# Editing an antibody Fv against a KEOPS complex subunit

The target is a KEOPS complex subunit from the TACK group.

Target sequence: MEKVEVKILVKTEDPKIVDTLFKAIKPDNVNIPEEISLEFYRENNELTFAVSTEKDIETLISTLREGLDYIGLCLQVLMVNGDEENTN

Starting Fv, numbered sequentially along each chain: VH: QVQLVESGPEMRKPGESLKISCKTSGYDFENNWIAWVRQLPGKGLQWMGIIQIYLDRTRYHPSVQGHVTMSTDSSLTTAYLQWSSLKASDTGIYYCARRRPSSEYNYFLDSWGQGTLVTVSS VL: DIQLTQSPDSLAVSLGERATINCKSSQSLYSSSSKKNYLAWYQHKSGQPPKLLFFWASSRASGVSDRFSGSGSGTDFTLTIDNLQAEDVALYYCQHQDHWSGNFGQGTKLEIK

Folding the sequences together gives this model.
């Protein structure tokens, strides 16, 4: 199978959101199968989560779903804590 | 300024252990990858493997799998290459090199250490 | 595993003339999605670390003289050095790099005739 790659790009004007997401997403928190290649990095106010495979599209899709779910959870927590941080 | 500074030359006997280092500066260590490339006497450049630092994922070339260990210490922004039992055939120059993350699918080795000479002889 | 074979293994070229180094891959290095060839060229001078010359087959790295050019696609690639200078004496390597590995060609030694 030819290489299939999917990229998630999180863009924000607040660098603290990018830094918090980068630090919160760890190997133990996201299940990354060995056959999945992952590029995960921050640059400027952007976070990139990109996965690819040459073998198993189903595993790629499930890895993407887990990554998106975790990013979404982290962002929800940041929105709630953002109100508290503004009062500090 | 991006820098990769490797530890100095090493002389060892067969069967001895060795750990060499690659101290980095001038860039975001965990955001990047480190590859190791060696040159054995009379040979060309040989890929040894690569480590994705943040996720602590490593892939070794089959020729060195089980013979070397790659690791990092993010607090020291340093990568390591280690042998538990050196062979005379390990004599050569060992380079660390940075692979940047990129939006374009492949990441080439854009910054290199000066190389560590490892000599293994009786 | 992708195998890279360079030719020639060694060549001698007169100052001011053109040197040509070829690299052949066992599989196509072209990606239709990115429209790039995943092939790099490196120069390795004695006593120095390797230096990146080209990436994506033909994209010039910073600080590389315009006397050098990279070309080719798919399985066949060429590094060309025009107006050869004494400072160009080195070993030259092609490399394919994917997400986990970066196999090198066997190298080509360039000398002044």
């Amino acid at each position: 199978m030819e290489k299939v790659e999917v990229k998630i790009l999180v863009k924000t004007e607040d660098p603290k959101i990018v830094d918090t997401l980068f630090k919160a997403i760890k190997p133990d928190n996201v299940n990354i199968p060995e056959e999945i290649s992952l590029e995960f990095y921050r640059e400027n106010n952007e976070l990139t989560f990109a996965v690819s495979t040459e073998k198993d599209i189903e595993t790629l899709i499930s890895t993407l779903r887990e990554g998106l779910d975790y990013i979404g959870l982290c962002l929800q927590v940041l929105m709630v804590n953002g109100d508290e941080e503004n009062t500090n | 300024q991006v820098q990769l500074v490797e530890s100095g030359p090493e002389m060892r006997k067969p069967g001895e252990s060795l750990k060499i280092s690659c101290k980095t500066s001038g860039y975001d260590f965990e955001n990047n990858w480190i590859a190791w490339v060696r040159q054995l006497p009379g040979k060309g450049l040989q890929w040894m493997g690569i480590i994705q630092i943040y996720l602590d994922r490593t892939r070794y070339h089959p020729s060195v799998q089980g013979h070397v260990t790659m690791s990092t210490d993010s607090s020291l922004t340093t990568a390591y290459l280690q042998w538990s039992s050196l062979k005379a055939s390990d004599t050569g120059i060992y380079y660390c090199a940075r692979r940047r993350p990129s939006s374009e699918y492949n990441y080439f080795l854009d910054s290199w250490g000066q190389g560590t000479l490892v000599t293994v002889s009786s | 595993d992708i195998q890279l074979t360079q030719s020639p293994d060694s060549l001698a070229v007169s100052l001011g003339e053109r040197a040509t180094i070829n690299c052949k891959s066992s599989q196509s290095l072209y990606s239709s999605s990115s429209k790039k060839n995943y092939l790099a060229w490196y120069q390795h001078k004695s006593g120095q670390p390797p230096k990146l010359l080209f990436f994506w087959a033909s994209s010039r790295a910073s600080g590389v003289s315009d006397r050098f050019s990279g070309s080719g696609s798919g399985t066949d690639f060429t590094l060309t050095i025009d107006n050869l200078q004494a400072e160009d004496v080195a070993l030259y390597y092609c490399q394919h790099q994917d997400h986990w590995s970066g196999n090198f060609g066997q190298g080509t030694k360039l000398e002044i005739k």

All structures and binding outcomes here are computed predictions rather than measurements.

## Trial 1: VL H99T

Versus the starting design, our first incumbent, VL H99T is predicted to bind worse. In CDR-L3, H99 lies along target strand residues S37, L38 and E39, hydrogen bonding to E39 and the L38 backbone. Threonine probably lacks that reach, although the variant cannot be placed reliably enough to check.

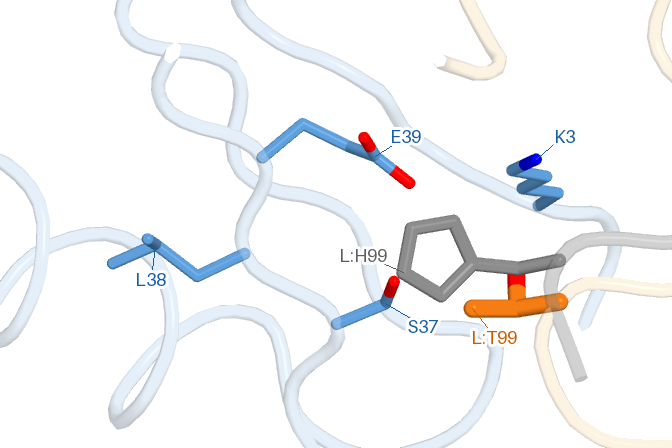
VL H99T near target S37, L38 and E39, with the old side chain gray, the new one orange and target residues blue. In every panel, a dashed line is a polar contact in that particular model; the text counts only contacts that most of the models share.

## Trial 2: VH R99A

Once VH R99A is introduced, the predicted interaction weakens. This CDR-H3 arginine forms a salt bridge with target E39, which alanine cannot do. The variant has no dependable modelled arrangement, so the lost charge pair is a likely but unconfirmed cause.

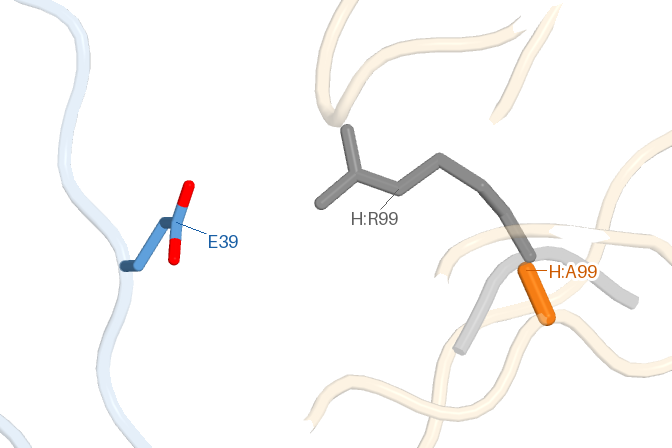
VH R99A beside target E39.

## Trial 3: VH D28N/L55N

Adding VH D28N/L55N should make binding weaker. D28 in CDR-H1 pairs with target R42, while L55 in CDR-H2 rests against target P27 and L38. The edits remove a charge and put a polar amide on a hydrophobic patch. Either could hurt, and the resulting geometry is uncertain.

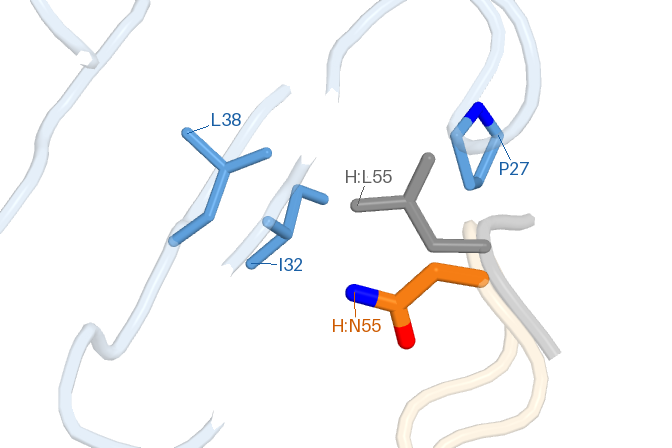
VH L55N near target P27, I32 and L38.

## Trial 4: VH Y107R

VH Y107R is expected to make the binder stick about as tightly as before. Y107 in CDR-H3 only grazes target E39, and arginine puts its positive charge near target K3. VH W33, S103 and Y105 also lose contacts with target E39, K7 and E5, respectively. These changes look unfavorable and do not explain the tie. The incumbent stays.

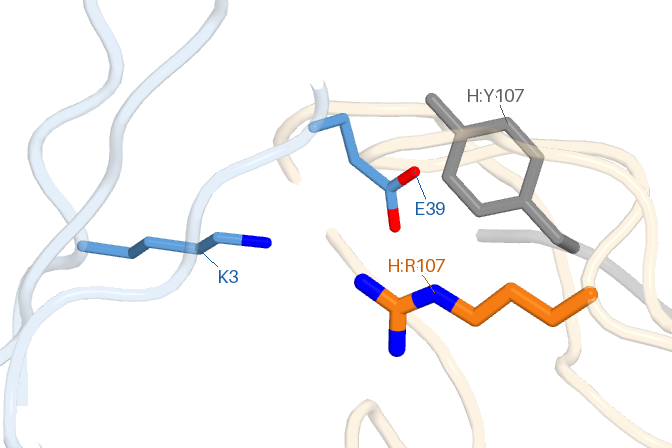
VH Y107R near target K3 and E39.

## Trial 5: VH R57M/R59K

Versus the incumbent, VH R57M/R59K is predicted to bind worse. Both positions are in CDR-H2, facing a target loop: R57 leans on I32 and hydrogen bonds to the I36 backbone, while R59 brushes E34. Methionine cannot donate that bond, but the paired edits and an unreliable modelled complex leave the cause open.

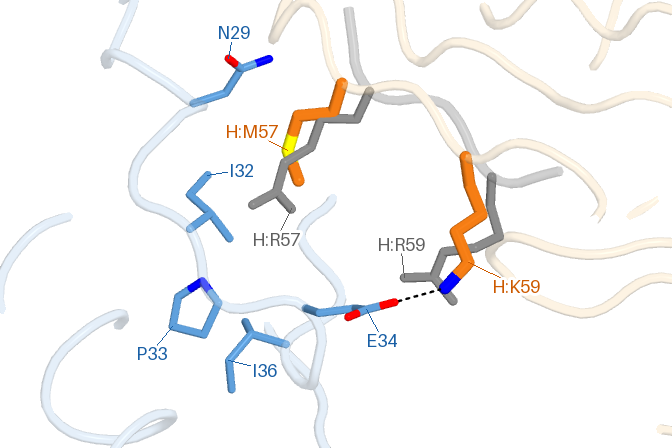
VH R57M/R59K near target I32, P33, E34 and I36.

## Trial 6: VH L55M

With VH L55M, the predicted interaction strengthens. Leucine touches target P27 and L38, whereas methionine keeps only L38, and the VH S103 backbone bond to target K7 disappears. The contacts offer no clear reason for the gain, though a flexible, unbranched side chain may fit this hydrophobic patch more comfortably. This design becomes the incumbent.

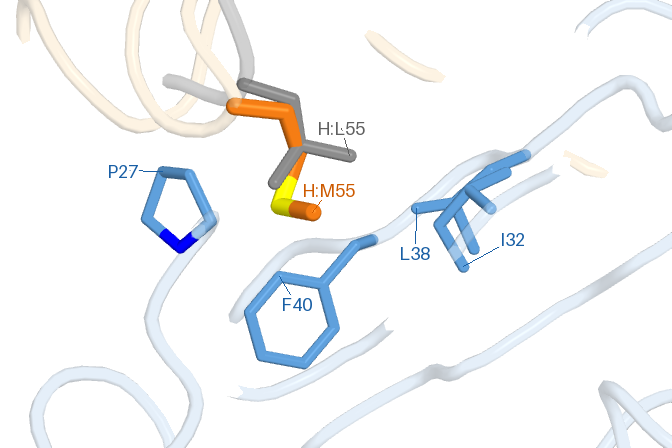
VH L55M among target P27, I32, L38 and F40.

## Trial 7: VH M55F/VL H99T

Adding VH M55F/VL H99T should weaken binding. Phenylalanine extends beyond target L38 to P27, I32 and F40, and VH E30 picks up target F22. Meanwhile, VL T99 gives up histidine's hydrogen bonds and merely skims target S37. That loss may outweigh the broader hydrophobic contact, but F55 is not tested alone.

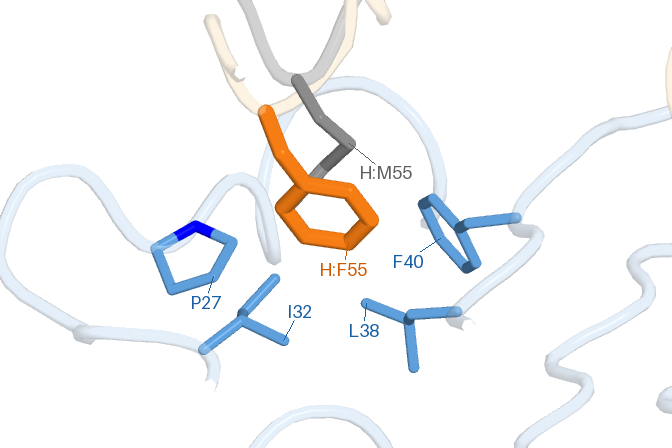
VH M55F among target P27, I32, L38 and F40.

## Trial 8: VH Q52M

Put simply, VH Q52M is expected to make the binder hold less tightly. Q52 in CDR-H2 hydrogen bonds to the backbone of target L38. Methionine trades this for nonpolar contact with L38 and F40, and VH R57 loses its bond to the target I36 backbone. The strand's backbone seems to need a polar partner here.

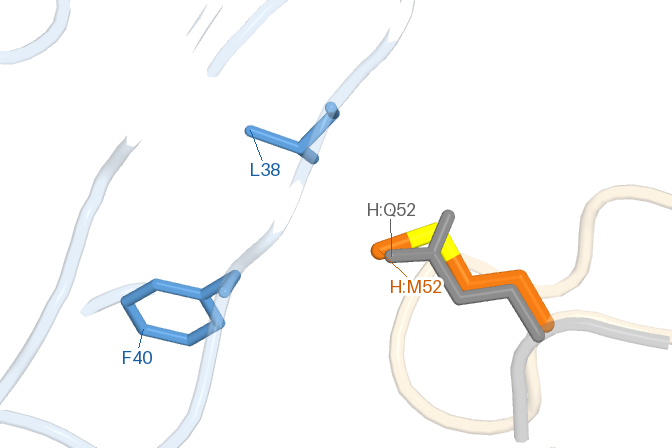
VH Q52M beside target L38 and F40.

## Trial 9: VH S102T

Against the incumbent, VH S102T is predicted to bind about equally well. This CDR-H3 residue hydrogen bonds to target E39 through its own backbone, and threonine does likewise. The extra methyl group seems tolerated but unhelpful, and S102 stays.

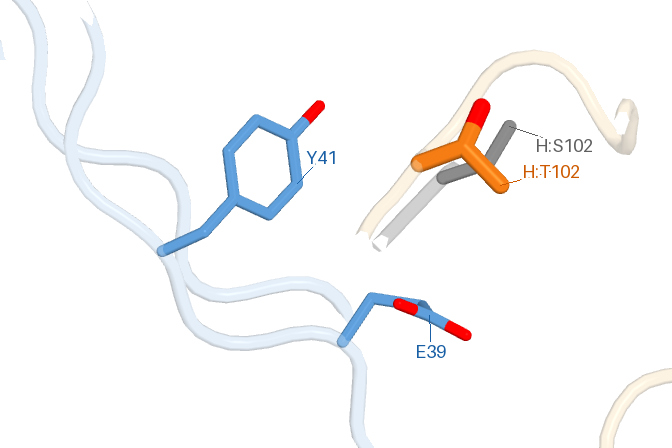
VH S102T near target E39 and Y41.

## Trial 10: VH Q52R/R99G

Once VH Q52R/R99G is introduced, the predicted interaction weakens sharply, and no credible bound arrangement emerges. The edits replace the glutamine that bonds to target L38 and remove the arginine that pairs with target E39. Disturbing neighboring anchors on one strand plausibly explains the large drop, though their shares cannot be separated.

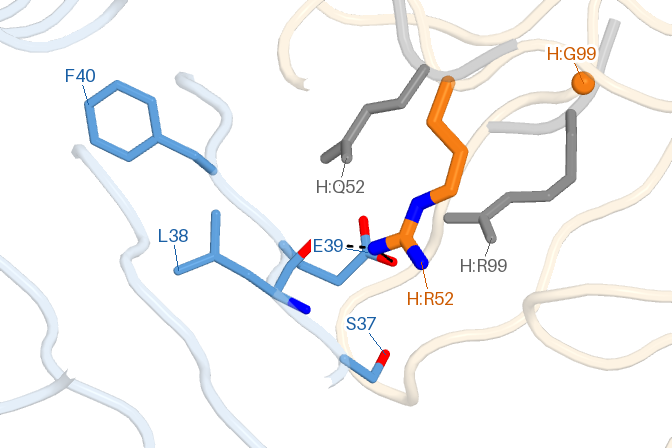
VH Q52R/R99G near target S37, L38, E39 and F40.

## Trial 11: VH Y107L

VH Y107L should make binding weaker. Tyrosine lightly touches target K3 and E39, and leucine only E39. VH S102 gains contact with target E39 and a backbone bond to Y41, but VL H99 loses its hold on target L38. Since arginine was tolerated, the ring itself seems dispensable; a long side chain with a polar tip may be what suits this spot.

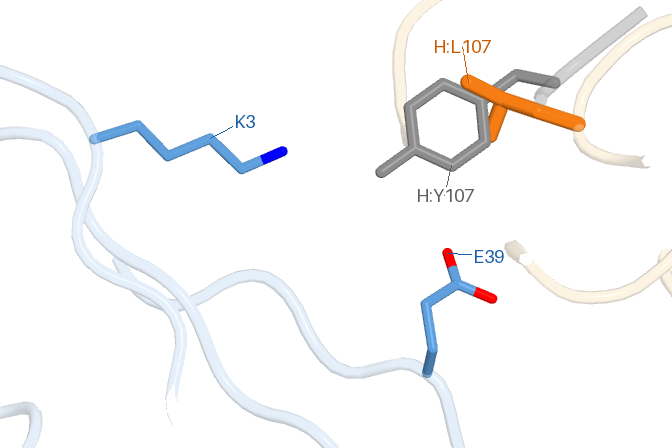
VH Y107L near target K3 and E39.

## Trial 12: VH Y105F/VL H99T

Together, VH Y105F/VL H99T are expected to make the binder stick more tightly. Y105 in CDR-H3 touches and hydrogen bonds to target E5. Without the hydroxyl, the ring settles across the target's strands, contacting E5, S37, E39, A50, V51 and S52. VL T99 exchanges histidine's wider reach for a hydrogen bond to target S37, and VH S103 regains its bond to target K7.

H99T fared worse both alone and with M55F, so its effect may depend on its neighbors. Perhaps the smaller residue makes room for the ring, but Y105F is never tested alone. Both edits join the incumbent.

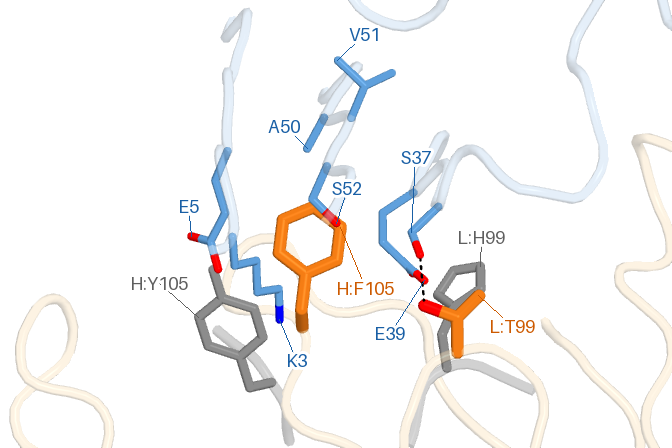
VH Y105F/VL H99T near target E5, S37, E39, A50, V51 and S52.

## Trial 13: VH N31T/VL T99R

Versus the incumbent, VH N31T/VL T99R is predicted to bind far worse. N31 in CDR-H1 lies against target Y41 and bonds to the R42 backbone, while VL T99 bonds to target S37. Threonine may fall short at the first site and arginine may crowd the second. With no trustworthy structure for the variant, both remain guesses.

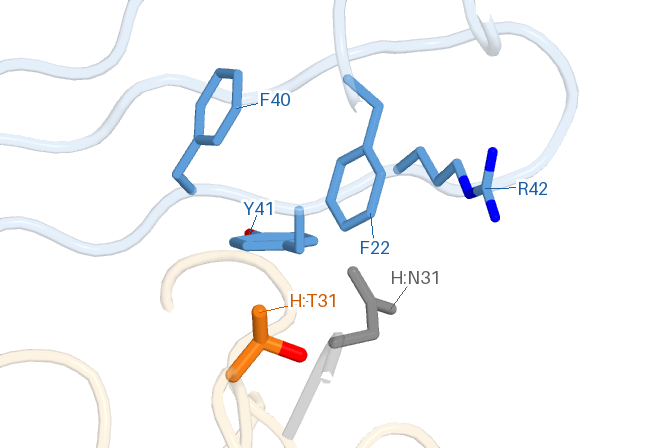
VH N31T near target F40, Y41 and R42.

## Trial 14: VH Y54H

With VH Y54H, the modelled interaction strengthens. Like tyrosine, this CDR-H2 histidine hydrogen bonds to the backbones of target F22 and I25, where a helix gives way to a loop, and nestles against F22 and F40. Elsewhere, VH F105 gains contact with target K3. The unchanged local contacts do not explain the gain, though the smaller ring may make them with less strain. H54 is carried forward.

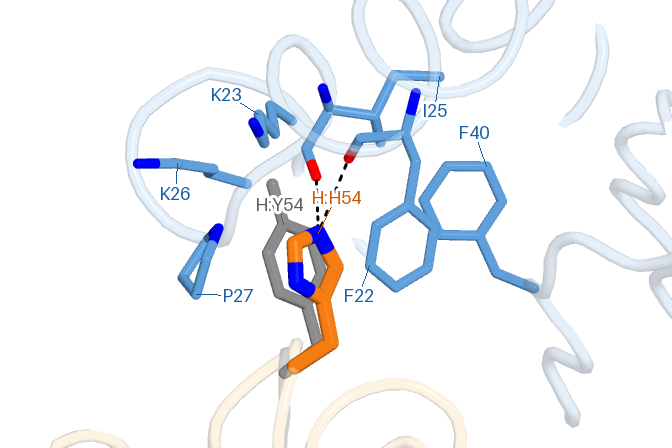
VH Y54H near target F22, I25 and F40.

## Trial 15: VH R99A

Adding VH R99A to this incumbent should make binding weaker. The salt bridge to target E39 goes, and alanine finds no lasting partner. VH Y107 loses its bond to E39, and VH S103 and F105 lose target K7 and K3. New contacts from VH M55 to target P27 and F40, and from VH R57 to the target I32 backbone, apparently cannot compensate. Alongside trial 2, this suggests that R99 anchors CDR-H3.

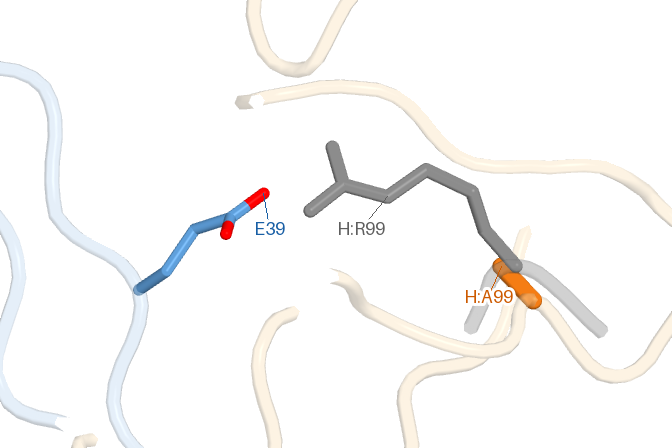
VH R99A beside target E39.

## Trial 16: VH S102H

Put simply, VH S102H is expected to loosen the binder's grip. Its backbone bond to target E39 survives, but neighboring VH S103 loses its bond to target K7. Since threonine was tolerated, the bulkier ring may be nudging the loop out of place.

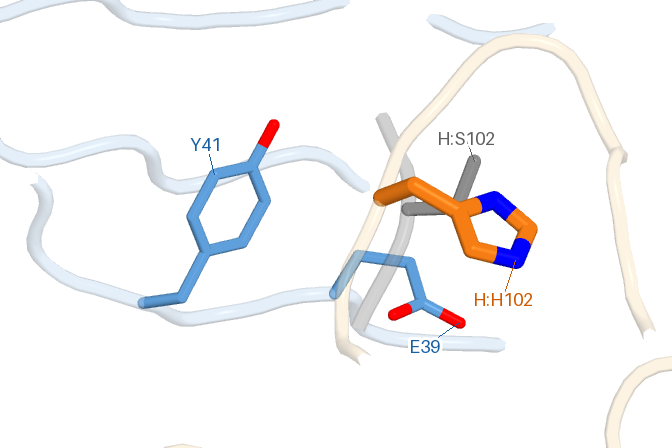
VH S102H near target E39 and Y41.

## Trial 17: VH E30D/T58K

Compared with the incumbent, VH E30D/T58K is predicted to bind about equally well. Either acid at CDR-H1 position 30 makes only glancing contact with target F22, and neither residue at CDR-H2 position 58 engages the target consistently. VH R57 gains a bond to the target P33 backbone, without evident benefit. Neither edit is kept.

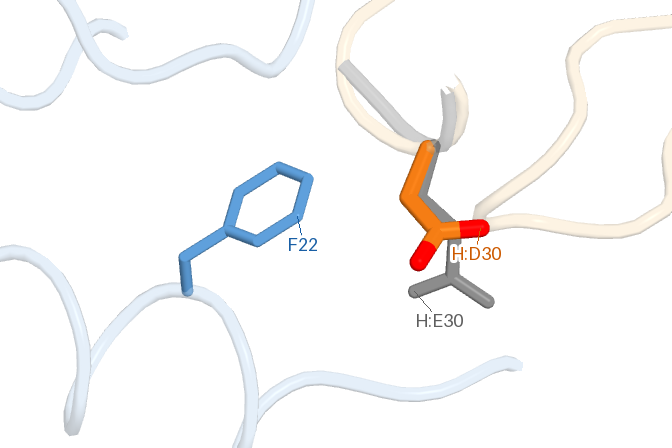
VH E30D beside target F22.

## The final design

The best design comes from trial 14 and carries VH Y54H/L55M/Y105F and VL H99T. It is predicted to bind far better than the start, with a confidently modelled interface.

Final sequence: VH: QVQLVESGPEMRKPGESLKISCKTSGYDFENNWIAWVRQLPGKGLQWMGIIQIHMDRTRYHPSVQGHVTMSTDSSLTTAYLQWSSLKASDTGIYYCARRRPSSEFNYFLDSWGQGTLVTVSS VL: DIQLTQSPDSLAVSLGERATINCKSSQSLYSSSSKKNYLAWYQHKSGQPPKLLFFWASSRASGVSDRFSGSGSGTDFTLTIDNLQAEDVALYYCQHQDTWSGNFGQGTKLEIK

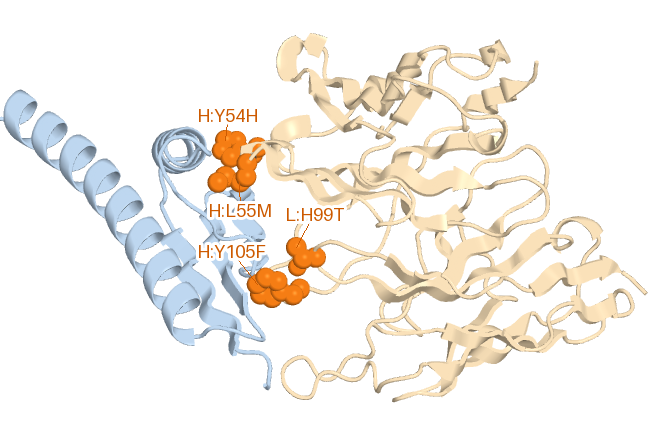
The final complex, with the target pale blue, the binder pale orange and side chains that differ from the start as orange spheres.

## What this target wants

The predictions favor a binder that lines the target strand from S37 to R42 with polar partners. The best-supported are VH R99, pairing with target E39, and VH Q52, bonding to the target L38 backbone. VH N31 and D28 at target R42, and VH R57 and R59 along the target's I32–I36 loop, also look worth keeping, although they were edited only in pairs.

Around these anchors, the predictions favor histidine at VH 54 against target F22 and I25, and flexible, hydrophobic methionine at VH 55 against target L38. They also favor phenylalanine at VH 105, spread over target E5 and A50–S52, together with threonine at VL 99 bonding to target S37. VH 102 appears to need a small side chain, and VH 107 a long one with a polar tip.

The predictions argue against removing the charge opposite target E39, trading the backbone bond at target L38 for hydrophobic contact, adding bulk at VH 102, or making VL H99T without VH Y105F.